# An antibody interface on the loops of NinG

The antibody Fv examined here covers a surface of the NinG recombination protein made largely of loops, with short stretches of helix and strand among them. Charged side chains lie there beside isoleucines and exposed backbone. All structures and binding effects described below come from prediction, and none from experiment.

Target sequence: MRLFAAERLALRYRLGEKVGKDLEKECVDVLKNINTTPIQKKAARILLNLKHGKEKTNDIIEKFAIVNDRNDGLVARWRKKVIERDKICQDCGSKNNLEVHHISFWSDDPVNRINIDNGITLCKKCHAERHPENYEFIISKGAKKK

Starting design: VH: QVQLVQSGAEVKKPGSSVKVSCKASGGTFSRFFISWVRQAPGQGLEWMGWIASYEGTTNYAQKFQGRVIITADESSNTAYMELNSLKSEDTAVYYCAKERGGYYPGYSGYPARALGIWGQGTMVTVSS VL: DIVLTQTPLSLPVSLGDQASISCRSSQSVSPNSPYSQFHWYLQKPGQSPKLLIYKISDRASGVPDRFSGSGSGTDFTLKISRVEAEDLGVYFCSQYTLPPPLTFGAGTKLELK

This is the structural model for those sequences.
Amino acid sequence: MRLFAAERLALRYRLGEKVGKDLEKECVDVLKNINTTPIQKKAARILLNLKHGKEKTNDIIEKFAIVNDRNDGLVARWRKKVIERDKICQDCGSKNNLEVHHISFWSDDPVNRINIDNGITLCKKCHAERHPENYEFIISKGAKKK
Amino acid sequence: QVQLVQSGAEVKKPGSSVKVSCKASGGTFSRFFISWVRQAPGQGLEWMGWIASYEGTTNYAQKFQGRVIITADESSNTAYMELNSLKSEDTAVYYCAKERGGYYPGYSGYPARALGIWGQGTMVTVSS
Amino acid sequence: DIVLTQTPLSLPVSLGDQASISCRSSQSVSPNSPYSQFHWYLQKPGQSPKLLIYKISDRASGVPDRFSGSGSGTDFTLKISRVEAEDLGVYFCSQYTLPPPLTFGAGTKLELK
Repeated sequence: MRLFAAERLALRYRLGEKVGKDLEKECVDVLKNINTTPIQKKAARILLNLKHGKEKTNDIIEKFAIVNDRNDGLVARWRKKVIERDKICQDCGSKNNLEVHHISFWSDDPVNRINIDNGITLCKKCHAERHPENYEFIISKGAKKK
Repeated sequence: QVQLVQSGAEVKKPGSSVKVSCKASGGTFSRFFISWVRQAPGQGLEWMGWIASYEGTTNYAQKFQGRVIITADESSNTAYMELNSLKSEDTAVYYCAKERGGYYPGYSGYPARALGIWGQGTMVTVSS
Repeated sequence: DIVLTQTPLSLPVSLGDQASISCRSSQSVSPNSPYSQFHWYLQKPGQSPKLLIYKISDRASGVPDRFSGSGSGTDFTLKISRVEAEDLGVYFCSQYTLPPPLTFGAGTKLELK
């Protein structure tokens, strides 16, 4: 999907045109594809937002969209949902210093980057204990995730 | 290795309460989930609830919600289960059990919620 | 609550026999979720239950290799390749799936013919 095409269709939708099933499927396919650019993915999300609204669009795509940027709003949404599900550190039950980590690592499993089933809530200390080779790094500051 | 030692057998009247203790020795009590499981005579196992001993966070089986109180005292390495408004069908052996711990380097999944270490059990008899 | 149905409830054996115990869950225990886990416990006469198999097929410490666990979805099996006298007792399957509770099967009594 080209950026100009997506923006032009978004304008047409705001002017009363409907997003058909074929275009919606194309947007979904863009979001599922690891090789599509962030610009292409943004355009697909704009078109889906016009049809469904932002929250419903996020609910629809959170199970399959491939996110390439750790700072994407969908990643923040994913962390919030995982914490809401888990509520506490799954190793020790702490409610403090909670972090969300990928069960199957970000770099190894792009398809599941925002899948809530691929997230686990751990406190910083319990996360560090699972990775003894990086313990002091994890404890002293923000740890990089795999 | 951790061992769980429970308080002794109790005989109670209907309508009263019982509080069973579970003391951990030979290891740290904190950072583990402690479950309470009961077994009526000749019957199977029934999970009552657990406590995350460090934070005091609890979860109770719906059947016992409102009647069971599970607590922990980190300073004494002891967990407690109190069951109120006792009935004859509450006659059972009550077990505490600690979740299996231990993770290998690089493990990233959920902990197994398997009950790896069990107390010896406490018989509670409810009769008039 | 997830109901676990064990069969048989009583399993008479001779020493040296192979034994097989089945457990069926009312819902999928491992539905592509890492939060669904399935375990087996043995309770010998007069004793507390002891963890035998965890996460479907992993043997607990000290458990002989004649015990094996398998299964997926709703159907799980515990096998004993050669029953010994120390294996007699009641076997319970168990599951944990978010949200709680943990639930147990009714038990299978392994006993001599």

Binder residues carry the prefix H: or L: for the heavy or light chain, and target residues carry none. Numbering is sequential along each chain and follows no antibody scheme.

At the outset, CDR-H1 and CDR-H2 meet the target loop from Ile88 to Ser94, and H:Arg31 forms a salt bridge with Glu129. CDR-H3 reaches Arg85, Asp86, Gln90, Ile103 and Arg130, while CDR-L1 lies near Asp117. Each step is compared with the reference, the best design up to that point.

## CDR-H3 and its neighbours

Step 1 puts tyrosine in place of H:Phe33, which rests against Ile88 and Cys92, and proline in place of H:Gly109, whose backbone hydrogen-bonds to Arg130. The variant ranks far lower, and its position on the target is uncertain. Proline restricts the backbone and lacks an amide hydrogen, which could disturb the bond to Arg130, although the added tyrosine hydroxyl may also be responsible.

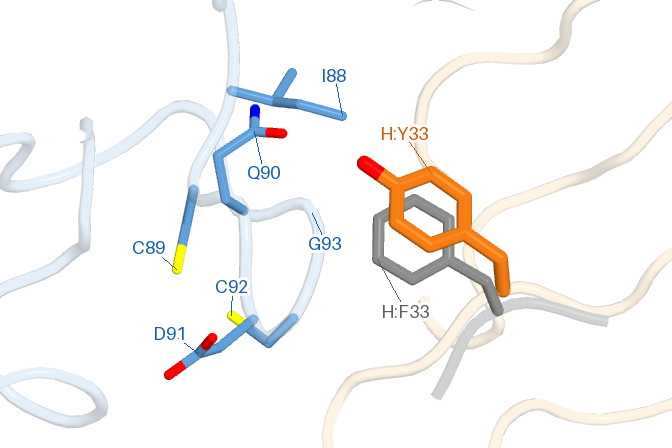
Tyrosine in place of H:Phe33, laid onto the earlier pose beside target residues Ile88 to Gly93, with the old side chain gray, the new one orange and the target blue. These views use one predicted model apiece and draw its polar contacts as dashes; only those that persist from model to model count as bonds in the text.

Step 2 introduces arginine in place of both H:Trp50, which grazes Ile88, and H:Pro111, which lies against Gln90. Predicted binding is reduced, and no reliable arrangement of the complex emerges. Long, charged side chains may be poor substitutes for rings at these sites.

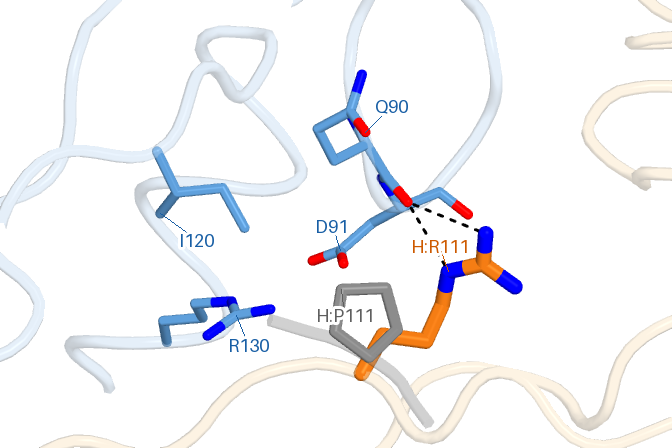
Arginine in place of H:Pro111, with Gln90, Asp91, Ile120 and Arg130.

In step 3, glycine stands in place of H:Tyr104, a marginal neighbour of Arg130, and isoleucine in place of L:Pro101, which has no lasting target contact. The modelled interface improves, and this variant becomes the reference. The glycine only skims Glu129 and Arg130, and the isoleucine stays clear of the target. Elsewhere, L:Leu98 gains contact with Arg85, and H:Arg31 leaves the like-charged Lys125, though H:Phe33 loses Ile88 and H:Ser108 loses its hydrogen bond to the Ile103 backbone. The benefit therefore seems to come from a resettling of the loops.

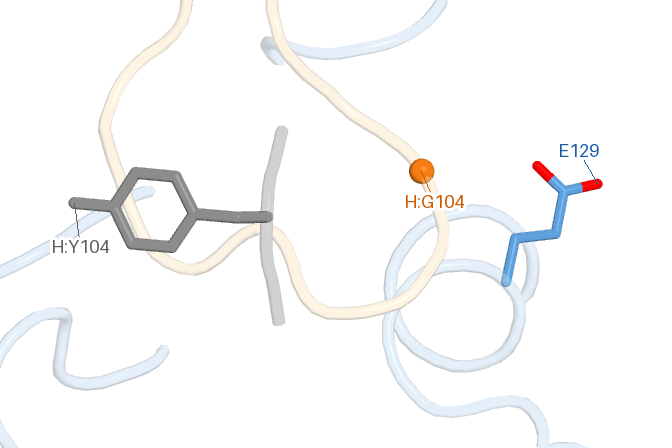
Glycine in place of H:Tyr104 near Glu129, with the old binder laid onto the new pose.

## Around Gln90, Asp91 and Cys92

Step 4 combines serine in place of H:Ala52, which brushes Gly93, with phenylalanine in place of H:Tyr103, which leans on Asp91. The pair is predicted to impair binding. The serine gains a hydrogen bond to the Cys92 backbone and the phenylalanine keeps the Asp91 contact, but H:Arg31 is again close to Lys125. That repulsion may outweigh the new bond.

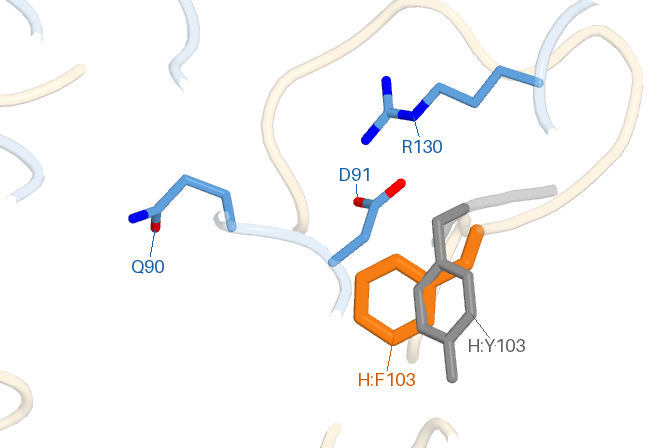
Phenylalanine in place of H:Tyr103, with Gln90, Asp91 and Arg130.

For step 5, glutamate is set in place of H:Gly106, which shares a backbone-to-backbone hydrogen bond with Arg130, and glutamine in place of H:Arg113, a hydrogen-bond partner of Gln90. These mutations are predicted to destabilize the complex greatly, and the model finds no dependable placement. Glycine may permit a turn that glutamate resists, and the shorter glutamine may fail to reach Gln90.

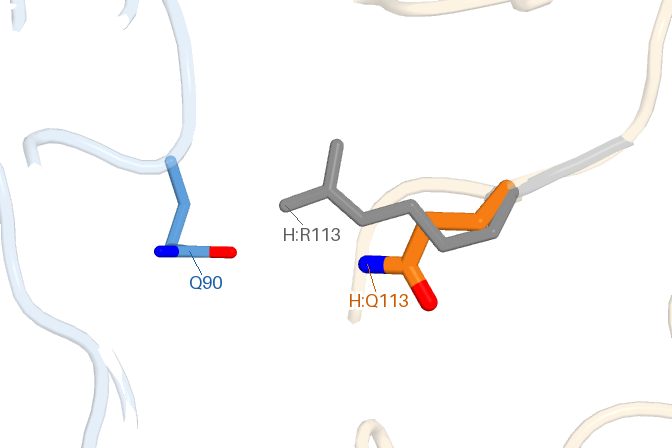
Glutamine in place of H:Arg113 beside Gln90, laid onto the earlier pose.

Step 6 tests threonine in place of H:Tyr103, next to Asp91, and glutamine in place of H:Gly109, the backbone partner of Arg130. The design ranks lower. Both contacts survive, so they do not explain the decline.

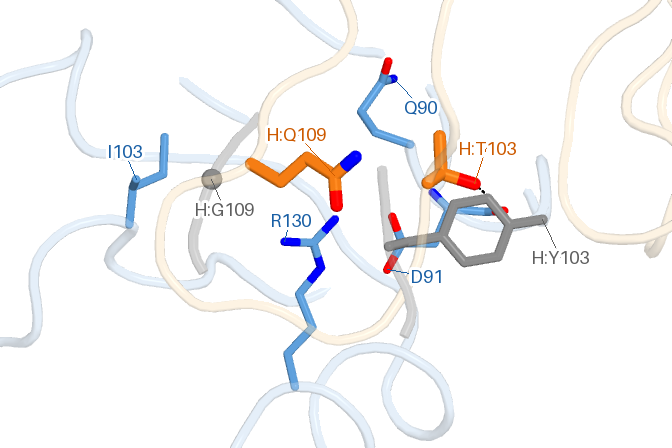
Glutamine in place of H:Gly109 and threonine in place of H:Tyr103, with Gln90, Asp91, Ile103 and Arg130.

Step 7 places proline in place of H:Ala52, at the edge of Gly93, and aspartate in place of H:Tyr103, against Asp91. The modelled interface deteriorates. Although the proline now meets Ile88, the aspartate holds no stable contact, plausibly because its negative charge is repelled by Asp91.

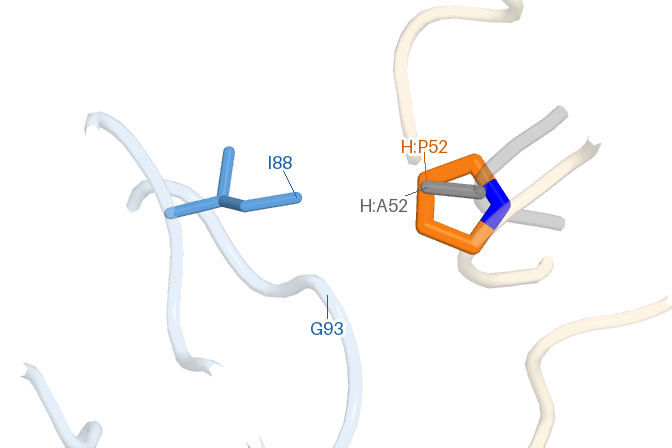
Proline in place of H:Ala52, with Ile88 and Gly93.

In step 8, serine appears in place of H:Tyr54, which lightly contacts Cys92, and isoleucine in place of H:Tyr103, the neighbour of Asp91. Predicted binding is essentially unchanged, and the reference is retained. Each new residue keeps its predecessor's contact, suggesting that neither aromatic ring is indispensable, though opposing effects could be cancelling.

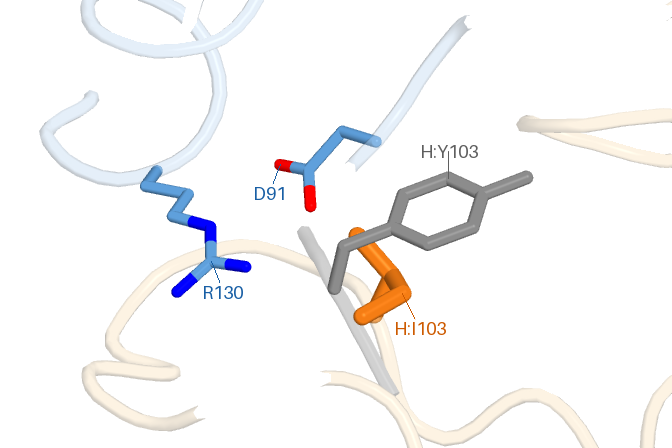
Isoleucine in place of H:Tyr103, with Asp91 and Arg130.

## CDR-L1 and the rim near Asp117

Step 9 pairs proline in place of H:Ser53, which has no regular target partner, with aspartate in place of L:Pro34, which sits against Asp117. The combination is predicted to improve binding and is carried forward. Neither new residue engages the target consistently. However, H:Phe33 regains Ile88, and H:Tyr110 gains a hydrogen bond to Arg85 and contact with Asp86, while the former gives up its contact with Gln90 and the latter its hydrogen bond there. A stiffer CDR-H2, or a CDR-L1 released from Asp117, might let the binder seat differently.

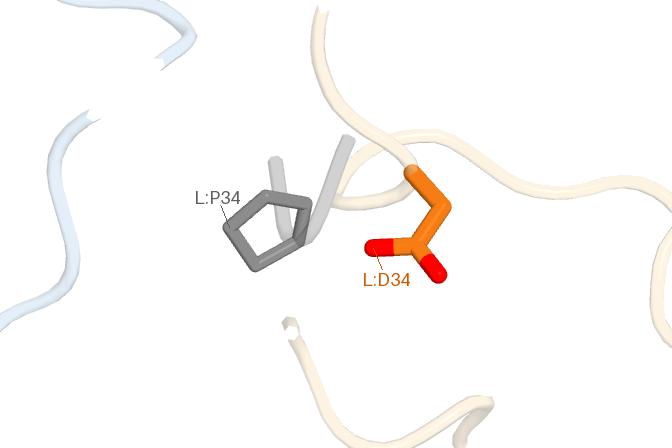
Aspartate in place of L:Pro34, with the old binder laid onto the new pose and no target residue close enough to draw.

Step 10 brings alanine in place of H:Gly104, which skims Glu129 and Arg130, and aspartate in place of L:Ser33, just within reach of Asp117. The variant ranks higher and becomes the reference. Both positions lose their faint contacts, while H:Ser108 comes to lie against Ile103 and Phe105. Alanine may steady CDR-H3 by limiting backbone freedom, but its effect cannot be separated from that of the aspartate.

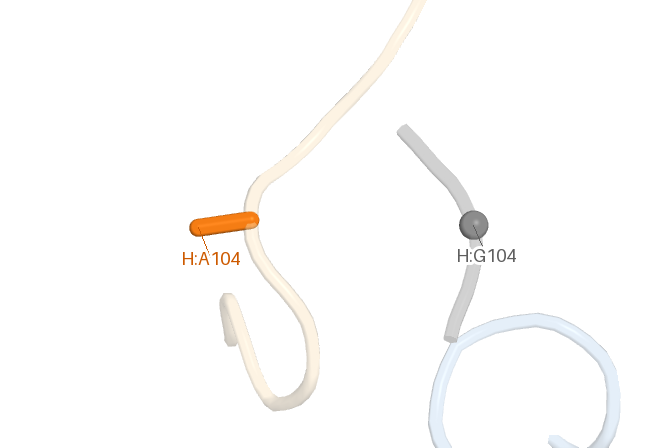
Alanine in place of H:Gly104, with the old binder laid onto the new pose and no target residue near enough to show.

## From the Cys92 loop to Ile103

Step 11 has methionine in place of H:Glu55, which lies along Cys92, Gly93 and Ser94, and serine in place of H:Tyr103, now only loosely touching Asp91 and Arg130. Predicted binding is sharply reduced, and the model cannot place the binder with confidence. Methionine may suit this exposed, polar stretch less well than glutamate, though the smaller residue at H:103 could contribute.

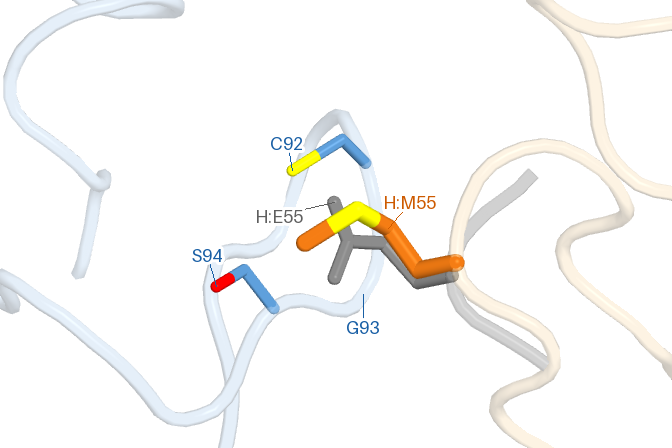
Methionine in place of H:Glu55, laid onto the earlier pose with Cys92, Gly93 and Ser94.

Step 12 uses isoleucine in place of H:Ser108, which contacts Ile103 and Phe105 and again hydrogen-bonds to the Ile103 backbone. Glutamine in place of H:Gly109, bonded to Arg130, accompanies it. The modelled interface deteriorates severely, leaving the binder's position unresolved. The same glutamine kept its bond in step 6, on an earlier reference, so suspicion falls on the bulkier, hydroxyl-free isoleucine or on the two together.

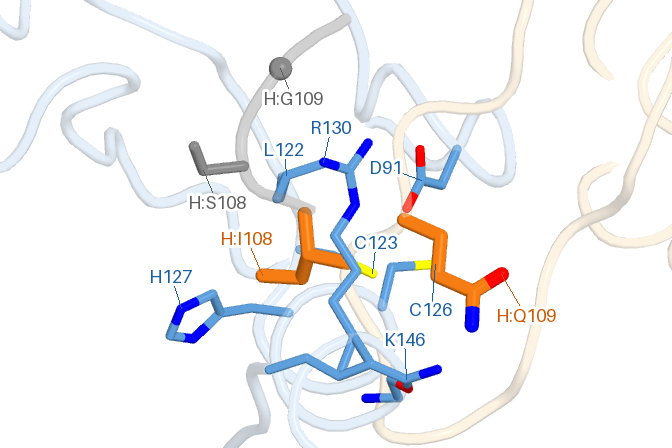
Isoleucine in place of H:Ser108 and glutamine in place of H:Gly109, laid onto the earlier pose with target residues including Cys126, His127, Glu129 and Arg130.

Step 13 returns to serine in place of H:Ala52, which grazes Cys92 and Gly93, and adds glutamine in place of L:Leu102, which lacks a persistent target contact. The result ranks much lower. Serine again bonds to the Cys92 backbone and the glutamine stays off the target, but H:Arg113 loses a hydrogen bond to Gln90. The leucine may help support CDR-H3, although the serine, present in both this decline and that of step 4, is also suspect.

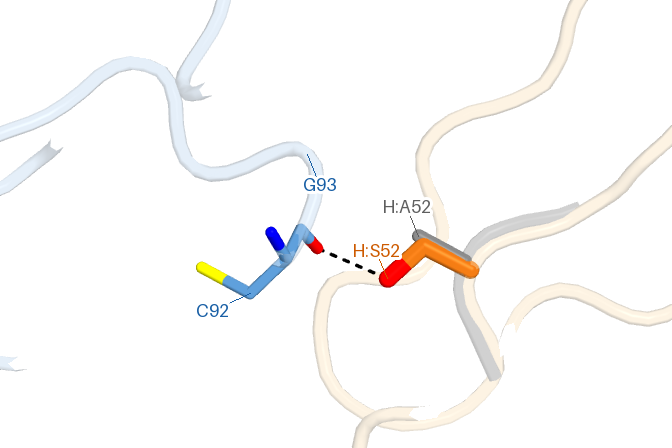
Serine in place of H:Ala52, with Cys92 and Gly93.

## Where heavy and light chains meet the target

Step 14 sets glutamate in place of H:Tyr110, which hydrogen-bonds to Arg85, Asp86 and the Gly119 backbone while nestling against Gln90, Ile103 and Ile120. It also has valine in place of L:Pro31, on the fringe of Arg85 and Asp117. The pair is predicted to impair binding severely, and no trustworthy pose results. Glutamate probably cannot replace the ring against the isoleucines, and it would bring negative charge toward Asp86. The valine's share is unknown.

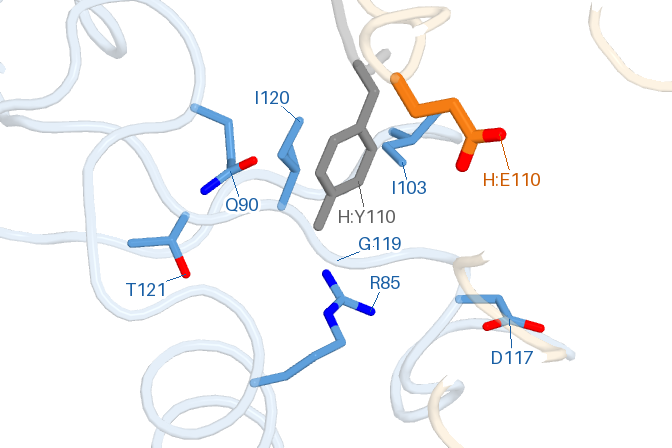
Glutamate in place of H:Tyr110, with Arg85, Gln90, Ile103, Asp117, Gly119 and Ile120.

In step 15, arginine is put in place of H:Tyr107, whose backbone bonds to Arg130, and tyrosine in place of L:Asn32, which brushes Ile103 and Asp117. Predicted binding is greatly reduced. The arginine loses the hydrogen bond and only grazes Arg130, while the tyrosine just reaches Asp117. L:Tyr35 gains contact with Arg85, but H:Ser108 leaves Phe105. Repulsion between the arginines may displace the tip of CDR-H3.

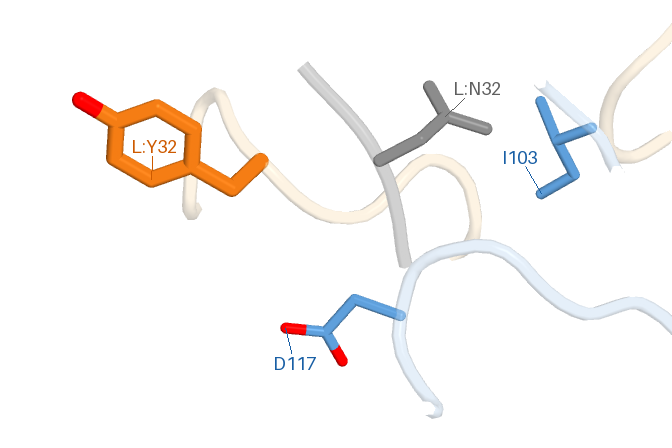
Tyrosine in place of L:Asn32, with Ile103 and Asp117.

Step 16 joins threonine in place of H:Phe33, now against Cys92 and Gly93, with asparagine in place of L:Pro100, which touches Gln90 lightly. The changes are predicted to destabilize the complex markedly. The threonine loses steady contact with the target, and the asparagine merely skirts Asp86, Ile88 and Gln90. H:Tyr110 loses its bond to Asp86 and its contact with Gln90, and H:Arg113 loses a bond to Gln90. Removing either ring may loosen the support around CDR-H3.

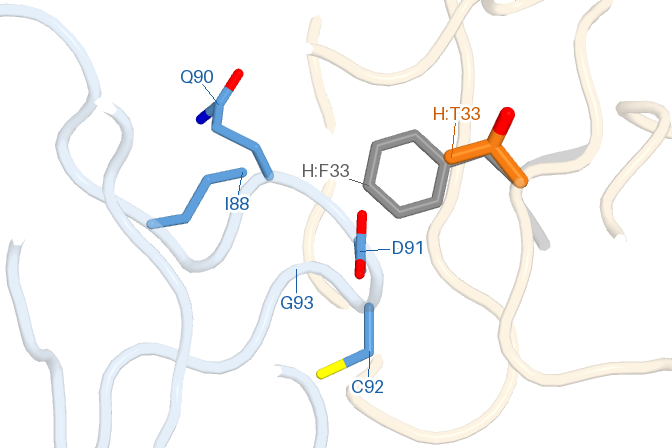
Threonine in place of H:Phe33, with Ile88, Gln90, Asp91, Cys92 and Gly93.

## What the surface asks of a binder

The best design is the one from step 10. It ranks far higher than the start, and its predicted interface is moderately confident. It carries H:Pro53, H:Ala104, L:Asp33, L:Asp34 and L:Ile101.

Final design: VH: QVQLVQSGAEVKKPGSSVKVSCKASGGTFSRFFISWVRQAPGQGLEWMGWIAPYEGTTNYAQKFQGRVIITADESSNTAYMELNSLKSEDTAVYYCAKERGGYAPGYSGYPARALGIWGQGTMVTVSS VL: DIVLTQTPLSLPVSLGDQASISCRSSQSVSPNDDYSQFHWYLQKPGQSPKLLIYKISDRASGVPDRFSGSGSGTDFTLKISRVEAEDLGVYFCSQYTLPPILTFGAGTKLELK

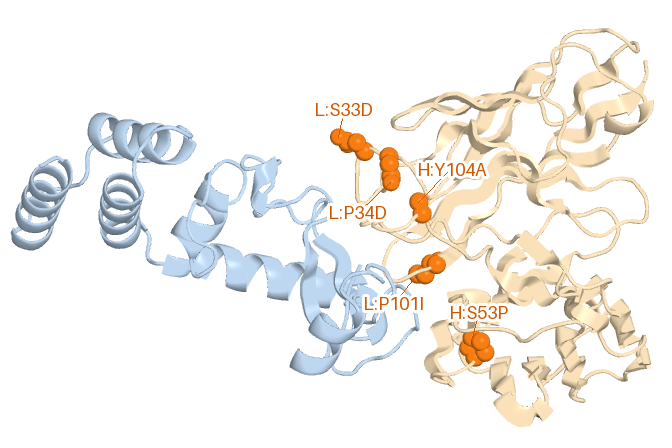
The whole final complex, with the target pale blue, the binder pale orange and side chains that differ from the start as orange spheres.

Because mutations came in pairs, preferences at single positions remain inferences. The predictions favor a CDR-H3 that offers its backbone to Arg130 through H:Gly106, H:Tyr107 and H:Gly109, with a small hydroxyl side chain at H:108 beside Ile103 and Phe105. At H:110 they favor tyrosine, whose ring and hydrogen bonding suit the mixed site between Arg85, Asp86 and Ile120. H:Pro111 and the long donor H:Arg113 hold Gln90.

Along the loop from Ile88 to Ser94, the favored partners are aromatic at H:33 and H:50 and polar at H:55 and H:57. H:Arg31 complements Asp91 and Glu129, and L:Leu98 rests against Arg85. The predicted gains come from mutations with little or no direct target contact, apparently by adjusting how these residues sit.

The predictions argue against added bulk at the glycines and serine of the CDR-H3 tip, positive charge facing Arg130, negative charge facing Asp86 or Asp91, and a new hydrogen bond gained at the expense of the network around Gln90.